Interviewer: The target is a DUF3795 domain-containing protein from Thermotogae, possibly one domain of it.
Target sequence: MDWVSSLRGYCGIDCGECNAYKATVNKDNALKAKTAAKWNEQLGTNMKPEELTCLGCKSNVNIRYCSECHIKACNETKGTEICSDCDSYPCDQITDFLKHMPEVKALLDQLYDIRKRFSK
Starting binder, our first template: SEEALRRRHARDIREMRRLRRELVRLLERRARHRRNRRRFRRKVRRFGEGMDESIERKRRAAEANPSTAASRELRNHIDVLKYAIRRVAQ

Co-folded model of the target and the binder:
Amino acid sequence: MDWVSSLRGYCGIDCGECNAYKATVNKDNALKAKTAAKWNEQLGTNMKPEELTCLGCKSNVNIRYCSECHIKACNETKGTEICSDCDSYPCDQITDFLKHMPEVKALLDQLYDIRKRFSK
Amino acid sequence: SEEALRRRHARDIREMRRLRRELVRLLERRARHRRNRRRFRRKVRRFGEGMDESIERKRRAAEANPSTAASRELRNHIDVLKYAIRRVAQ
């Protein structure tokens, strides 16, 4: 039974709310183009619309940013499903990554607290 | 109506917080189940199974209005509870 959506990323962000994911599942090429242009402007990248095909960071189909994410790579190396499963949580990487997303950090903190209470 | 939906989400968030507190209380009583970890895991699993239909109804209701802050907060609380039940029951 899947108690956690496969779209909940390793960092706790819900990939299902990402415009790359939405554009992919809705076959919305206009949204892909708009999103690519916006990300290129904001991040200084040179992504083409077709490169935004993404089904979430835990899928086999994801954008270069998800594929090169240190958070994803760390979780995959350790065999964890989410950063709150890590014994070193909260580390500086995840804390910095989520510094502007306090509701996601709060979600991870809650999972970590519950897991710590049970982990004996 | 929109107001009625916002009130329902607020009630559901309070219910999710209450259920999380009950799960934490169950975990705190773990010491009394020290010798019988299998029985403890079954108790936690039954707690999760008893809530499964209600949790999924609340999730579907939140997804019907996905762009509101309240809907995102409710989905987050639901995910925390479901994940915690699964991890505790292992």
């Amino acid at each position: 039974m899947d108690w956690v959506s496969s779209l909940r990323g390793y960092c706790g962000i819900d990939c299902g709310e990402c415009n790359a994911y939405k554009a992919t599942v809705n076959k919305d090429n206009a949204l892909k183009a708009k999103t690519a242009a916006k990300w290129n402007e904001q991040l200084g990248t040179n992504m083409k619309p077709e490169e935004l095909t993404c089904l979430g960071c835990k899928s086999n189909v994801n954008i270069r940013y998800c594929s090169e994410c240190h958070i994803k790579a760390c979780n995959e190396t350790k065999g964890t499903e989410i950063c709150s499963d890590c014994d070193s949580y909260p580390c500086d990487q995840i804390t910095d990554f989520l510094k502007h997303m306090p509701e996601v950090k709060a979600l991870l903190d809650q999972l970590y607290d519950i897991r710590k209470r049970f982990s004996k | 109506s929109e107001e009625a939906l916002r009130r329902r989400h607020a009630r559901d968030i309070r219910e999710m917080r209450r259920l999380r507190r009950e799960l934490v209380r169950l975990l705190e009583r773990r010491a009394r189940h020290r010798r019988n970890r299998r029985r403890f895991r079954r108790k936690v699993r039954r707690f999760g199974e008893g809530m499964d239909e209600s949790i999924e109804r609340k999730r579907r209701a939140a997804e019907a209005n996905p762009s509101t802050a309240a809907s995102r907060e409710l989905r987050n609380h639901i995910d925390v509870l479901k994940y915690a039940i699964r991890r505790v029951a292992q």
Structures and outcomes alike are computed, by comparing how favourable each modelled interface looks, and none is measured. Trial 1 puts leucine in place of both Asp52 and Arg87. What do the old residues touch?

Designer: Asp52, in the binder's helix 2, only grazes the target's Met1. Arg87, in helix 3, forms a salt bridge with the target's Asp85. With both mutations, the binder is more likely to bind, by the model, and becomes the template. Leu52 now packs against Met1, and Leu87 against the target's Ile114, Arg115 and Phe118. Greasy contact probably repays the lost salt bridge, though the pair can't be separated.

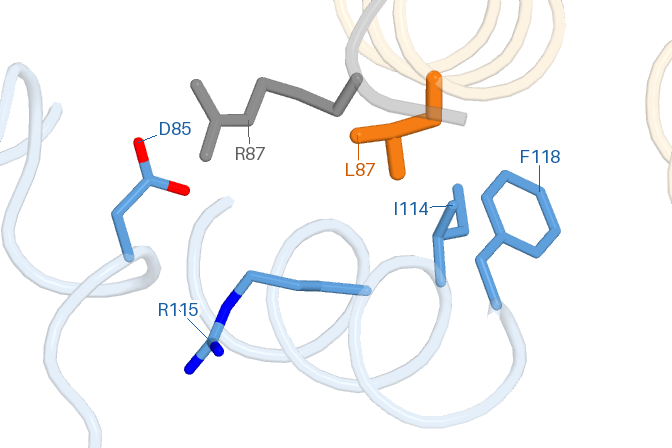
Leucine (orange) in place of the binder's Arg87 (gray), with the target's Asp85, Ile114, Arg115 and Phe118 in blue. In every panel, a dashed line is a polar contact in that particular model; only those that persist from model to model count as bonds in the text.

Interviewer: Trial 2 has lysine in place of Arg20 and leucine in place of Met51.

Designer: Arg20, in helix 1, hydrogen-bonds to the target's Gln110. Met51, in helix 2, has no lasting contact with the target. Predicted binding is improved, so both mutations stay in the template. Lys20 keeps the hydrogen bond and the positive charge, and Leu51 still touches nothing. The contacts don't explain the gain.

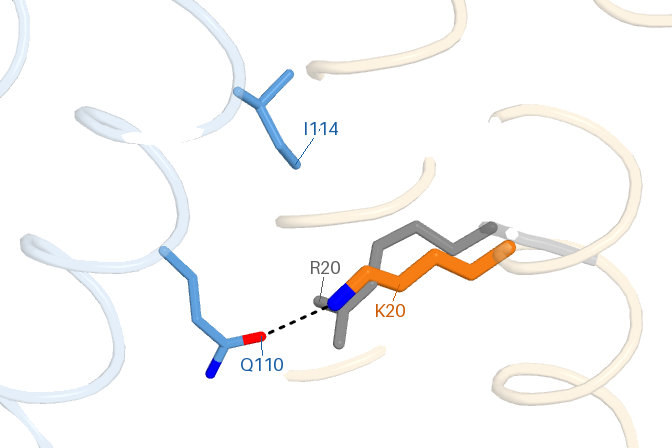
Lysine in place of the binder's Arg20, with the target's Gln110 and Ile114.

Interviewer: Next, trial 3: lysine in place of Ala31 and leucine in place of Asp79.

Designer: Ala31, in helix 1, makes no steady contact. Asp79, in helix 3, has a salt bridge with the target's Arg8. Together the mutations are predicted to be neutral, and the template stands. Leu79 packs against the target's Trp3, Val4, Arg8 and Leu107, while Lys31 rests against its Lys120. New nonpolar contact may offset the lost charge pairing.

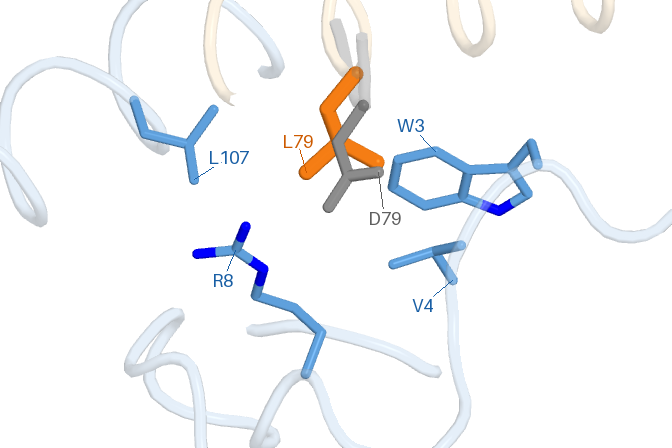
Leucine in place of the binder's Asp79, with the target's Trp3, Val4, Arg8 and Leu107.

Interviewer: Trial 4 has glutamine in place of Lys20 and glycine in place of Val80.

Designer: Lys20 hydrogen-bonds to the target's Gln110. Val80, in helix 3, packs against Gln110 and Leu111. Predicted binding is sharply reduced, and the template is kept. Gln20 retains the hydrogen bond and adds contact with the target's Ile114, but Gly80 scarcely reaches its neighbours. The missing side chain at 80 is the likelier cause, though the trial doesn't isolate it.

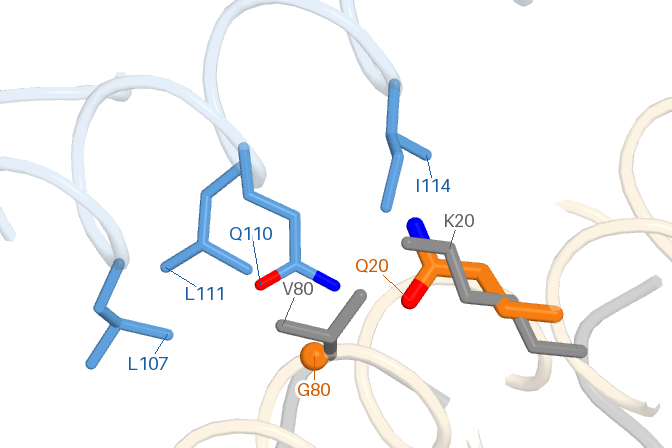
Glycine in place of the binder's Val80 and glutamine in place of its Lys20, with the target's Leu107, Gln110, Leu111 and Ile114.

Interviewer: Trial 5 changes two helix 1 residues: threonine in place of Val24, glutamate in place of Leu27.

Designer: Both old side chains pack against the target's Phe118. The double mutation is predicted to be strongly deleterious, so the template doesn't change. Neither new residue holds a steady contact, and the modelled binder shifts on the target. More polar side chains probably suit the aromatic Phe118 poorly.

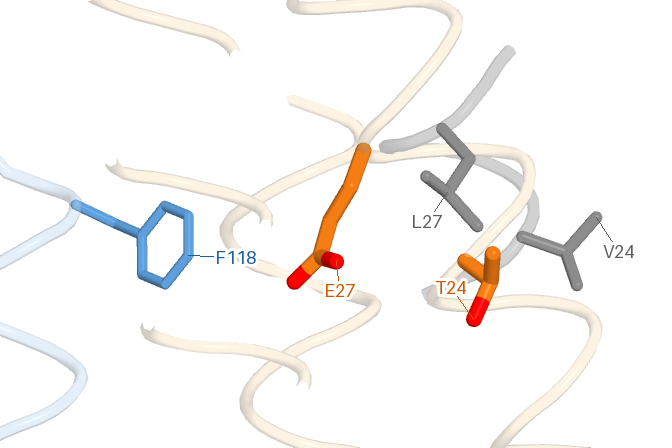
Threonine in place of the binder's Val24 and glutamate in place of its Leu27, with the old binder laid onto the new pose and the target's Phe118 shown.

Interviewer: In trial 6, glutamate goes in place of Arg72 and leucine in place of Lys82, both in helix 3.

Designer: Arg72 packs against the target's Glu17 and forms a salt bridge with it. Lys82 lies against the target's Trp3 and hydrogen-bonds to that residue's backbone. The result is far less likely to bind, by the model, and is dropped. Glu72 sits near the target's Glu103, where like charges should repel, and Leu82 loses Trp3. Either change could contribute.

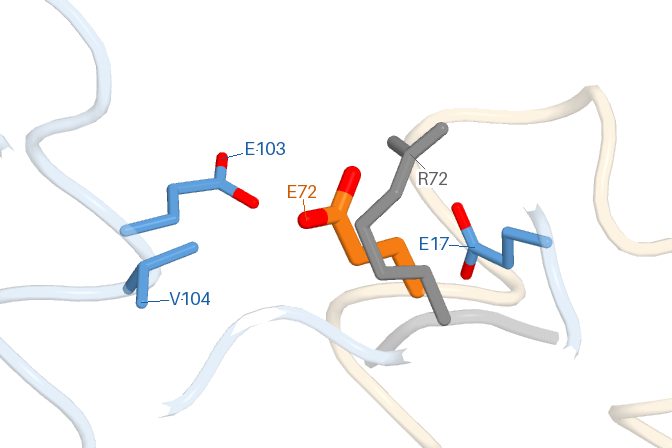
Glutamate in place of the binder's Arg72, with the target's Glu17, Glu103 and Val104.

Interviewer: Trial 7 uses glutamine twice, in place of Arg72 and in place of Val80.

Designer: The template's Arg72 has its salt bridge with the target's Glu17, and Val80 its packing on Gln110 and Leu111. Predicted binding is much reduced, so neither mutation is kept. Gln72 has no steady contact. Gln80 touches the target's Gln110 and Ile114 but no longer Leu111. An uncharged side chain can't replace the salt bridge at 72, which may be part of the cost.

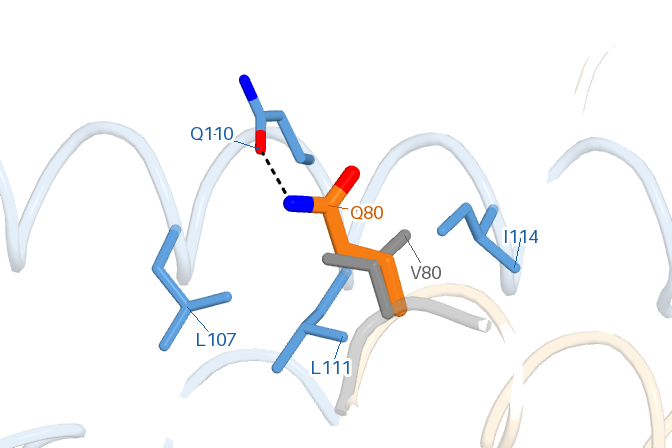
Glutamine in place of the binder's Val80, with the target's Leu107, Gln110, Leu111 and Ile114.

Interviewer: Trial 8 puts methionine in place of Leu27 and of Lys82.

Designer: Leu27 packs on the target's Phe118; Lys82 packs on Trp3 and hydrogen-bonds to its backbone. By the model, predicted binding is essentially unchanged, and the template remains. Met27 still meets Phe118, and Met82 still covers Trp3 without the hydrogen bond. Methionine is nonpolar and fairly long, which probably lets it preserve both contacts.

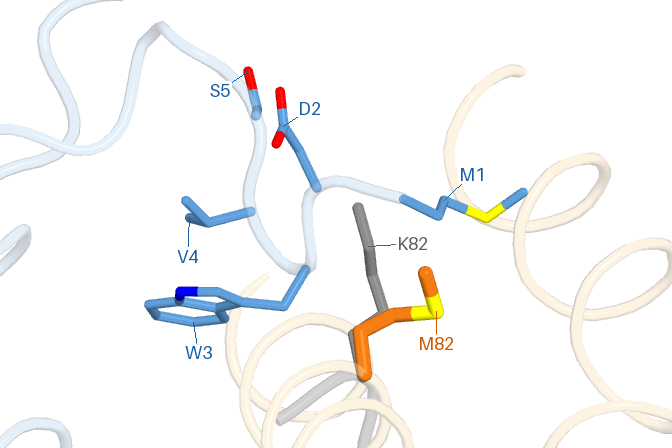
Methionine in place of the binder's Lys82, with the target's Met1, Asp2, Trp3, Val4 and Ser5.

Interviewer: Trial 9 returns to two earlier positions, with lysine in place of Arg72 and threonine in place of Val80.

Designer: Again the old contacts are Arg72 with the target's Glu17, and Val80 with Gln110 and Leu111. The pair is predicted to be deleterious, and the template holds. Lys72 keeps both the packing and the salt bridge. Thr80 keeps Leu111 but loses Gln110. Threonine's greater polarity may be what hurts, though lysine at 72 isn't cleared.

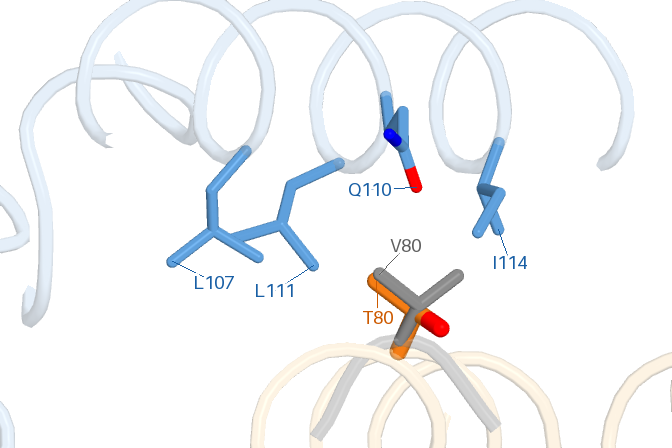
Threonine in place of the binder's Val80, with the target's Leu107, Gln110, Leu111 and Ile114.

Interviewer: Trial 10: tryptophan in place of Glu28, glycine in place of Asp79.

Designer: Glu28, in helix 1, has a salt bridge with the target's Arg117 and packs on Phe118. Asp79 pairs with the target's Arg8. This version is far less likely to bind, by the model, and isn't adopted. Trp28 finds no steady contact, Gly79 only brushes Trp3, and the pose moves. Losing both charge pairs, with little gained in return, is a plausible reason.

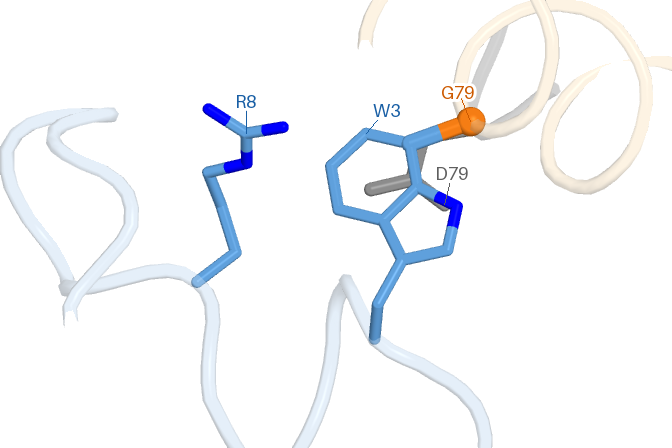
Glycine in place of the binder's Asp79, with the target's Trp3 and Arg8.

Interviewer: Trial 11 has serine in place of Val24 and histidine in place of Lys82.

Designer: Val24 packs on the target's Phe118, and Lys82 on Trp3, with a hydrogen bond to its backbone. Predicted binding is reduced, so the template is untouched. His82 keeps both contacts of the lysine, whereas Ser24 hardly meets Phe118. That points towards the small, polar serine, without proving it.

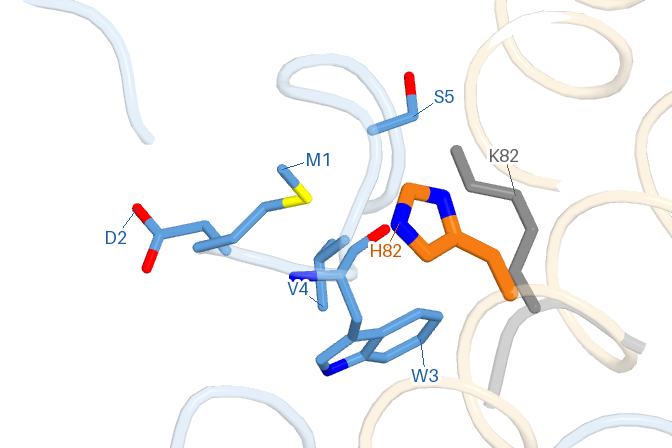
Histidine in place of the binder's Lys82, with the target's Met1, Asp2, Trp3, Val4 and Ser5.

Interviewer: For trial 12, leucine goes in place of Val24 and of Ala84.

Designer: Val24 packs on the target's Phe118. Ala84, in helix 3, makes only slight contact with Ile114. The two mutations are predicted to be beneficial, and both enter the template. Leu24 stays on Phe118, and Leu84 now packs properly on Ile114. Lys20's hydrogen bond to Gln110 disappears, but the added nonpolar bulk may more than compensate.

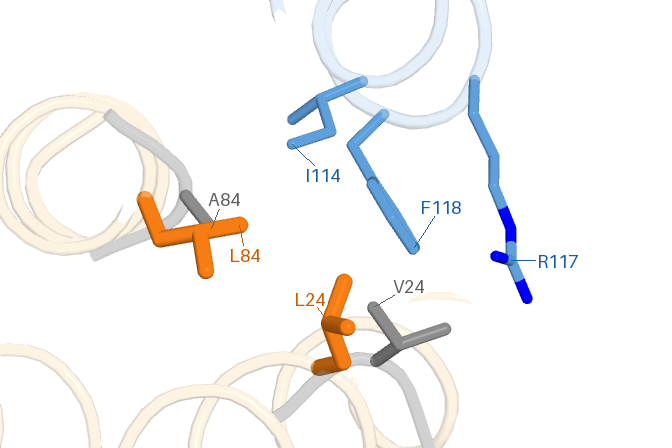
Leucine in place of the binder's Val24 and Ala84, with the target's Ile114, Arg117 and Phe118.

Interviewer: Trial 13 tests alanine in place of Glu3 and valine in place of Ile55.

Designer: Glu3, in helix 1, and Ile55, in helix 2, have no steady contact with the target. The mutations are predicted to be neutral, leaving the template as it is. The new residues touch nothing either, which fits the flat result.

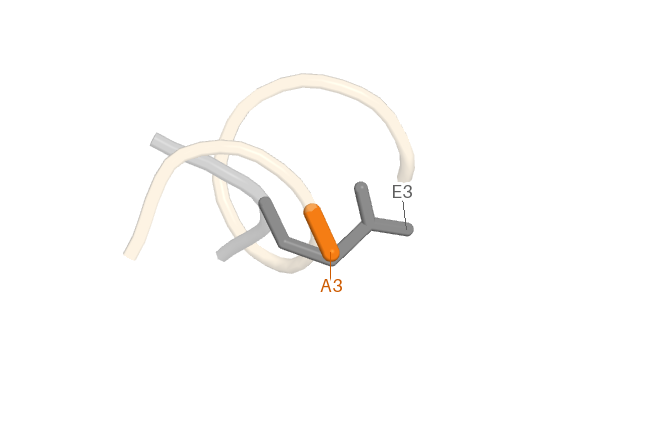
Alanine in place of the binder's Glu3, with no target residue close enough to be drawn.

Interviewer: Trial 14 has leucine in place of Lys82 and glutamine in place of Leu87.

Designer: In the current template, Lys82 packs on the target's Trp3 and Leu87 on Ile114. Predicted binding falls steeply, and the template stays. Leu82 has little hold on Trp3, and Gln87 little on Ile114 or Phe118. Polar glutamine probably suits that nonpolar surface less well than leucine, but both positions lose contact.

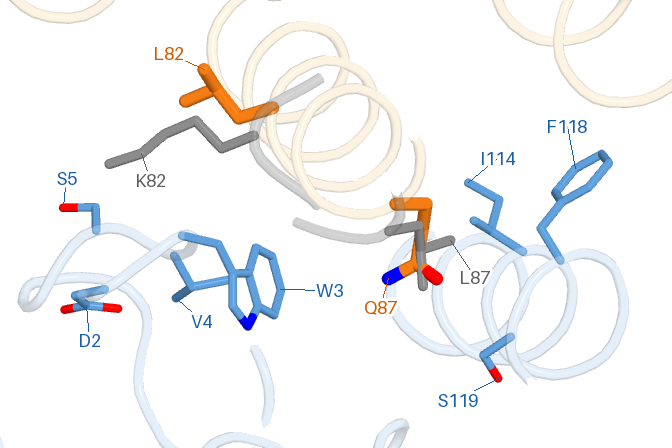
Glutamine in place of the binder's Leu87 and leucine in place of its Lys82, with the target's Asp2, Trp3, Val4, Ser5, Ile114, Phe118 and Ser119.

Interviewer: Trial 15: isoleucine in place of Leu27 and glutamate in place of Leu84.

Designer: Leu27 packs on the target's Phe118 and Leu84 on its Ile114. The combination is predicted to be strongly deleterious and goes no further. Both new residues keep those contacts, yet Leu24 loses Phe118 and Glu28 loses its salt bridge with the target's Arg117. A charged group against Ile114 is a likely problem, though isoleucine may share the blame.

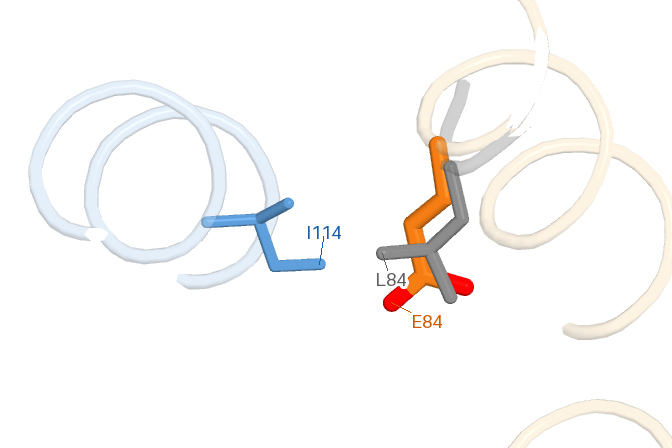
Glutamate in place of the binder's Leu84, with the target's Ile114.

Interviewer: Trial 16 places isoleucine in place of Leu24 and leucine in place of Glu56.

Designer: Leu24 packs on the target's Phe118; Glu56, in helix 2, has no steady contact. By the model, the mutant is much less likely to bind, and the template survives. The pose shifts, Ile24 loses Phe118, and Leu56 touches nothing. Isoleucine is as nonpolar as leucine, so polarity can't explain a loss at 24; side-chain shape might.

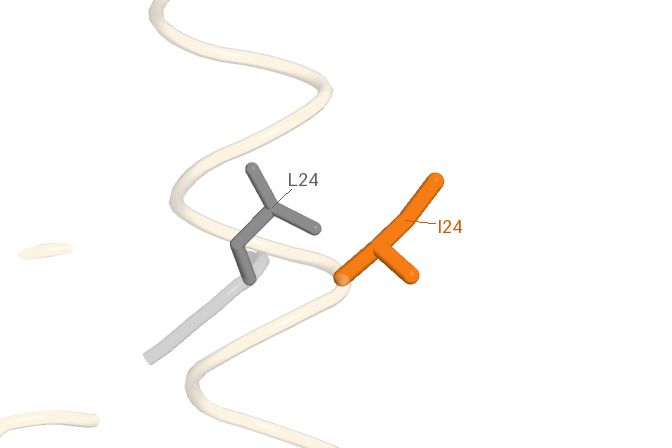
Isoleucine in place of the binder's Leu24, with the old binder laid onto the new pose and no target residue close enough to be drawn.

Interviewer: Which design is best overall?

Designer: The template from trial 12, predicted to bind far better than the starting binder, with a confident modelled pose. It carries Lys20, Leu24, Leu51, Leu52, Leu84 and Leu87.
Best design: SEEALRRRHARDIREMRRLKRELLRLLERRARHRRNRRRFRRKVRRFGEGLLESIERKRRAAEANPSTAASRELRNHIDVLKYLIRLVAQ

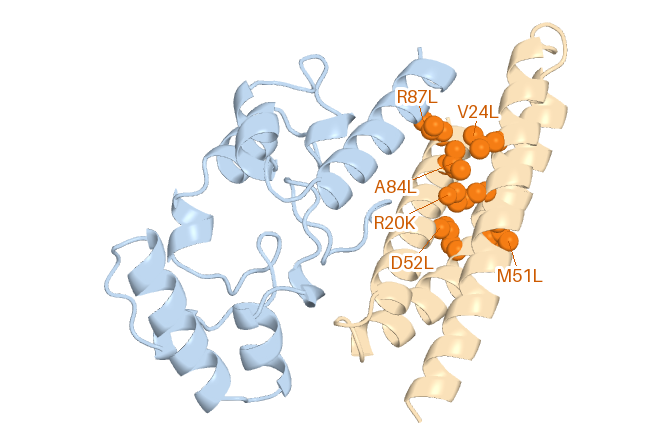
The whole complex, with the target in pale blue, the binder in pale orange and the side chains that differ from the start as orange spheres.

Interviewer: What does this target want from a binder?

Designer: The predictions favor a nonpolar patch facing the target's Ile114 and Phe118, flanked by matched charges. Leucine fits at 24, 84 and 87. At 27, leucine or methionine serves, while glutamate and isoleucine appear only in poor combinations. Position 80 favors valine: glycine, glutamine and threonine all accompany losses, though never alone.

Around that patch, keep Arg72 opposite the target's Glu17, and avoid glutamate there. Glu28 facing Arg117 also looks worth keeping. Asp79 pairs with Arg8, but leucine is tolerated there in the one pair that tests it. At 82, lysine or methionine covers Trp3; leucine loses that contact and falls in two poor pairs, while histidine remains unresolved. Mutations came in pairs throughout, so these are leanings to test one at a time.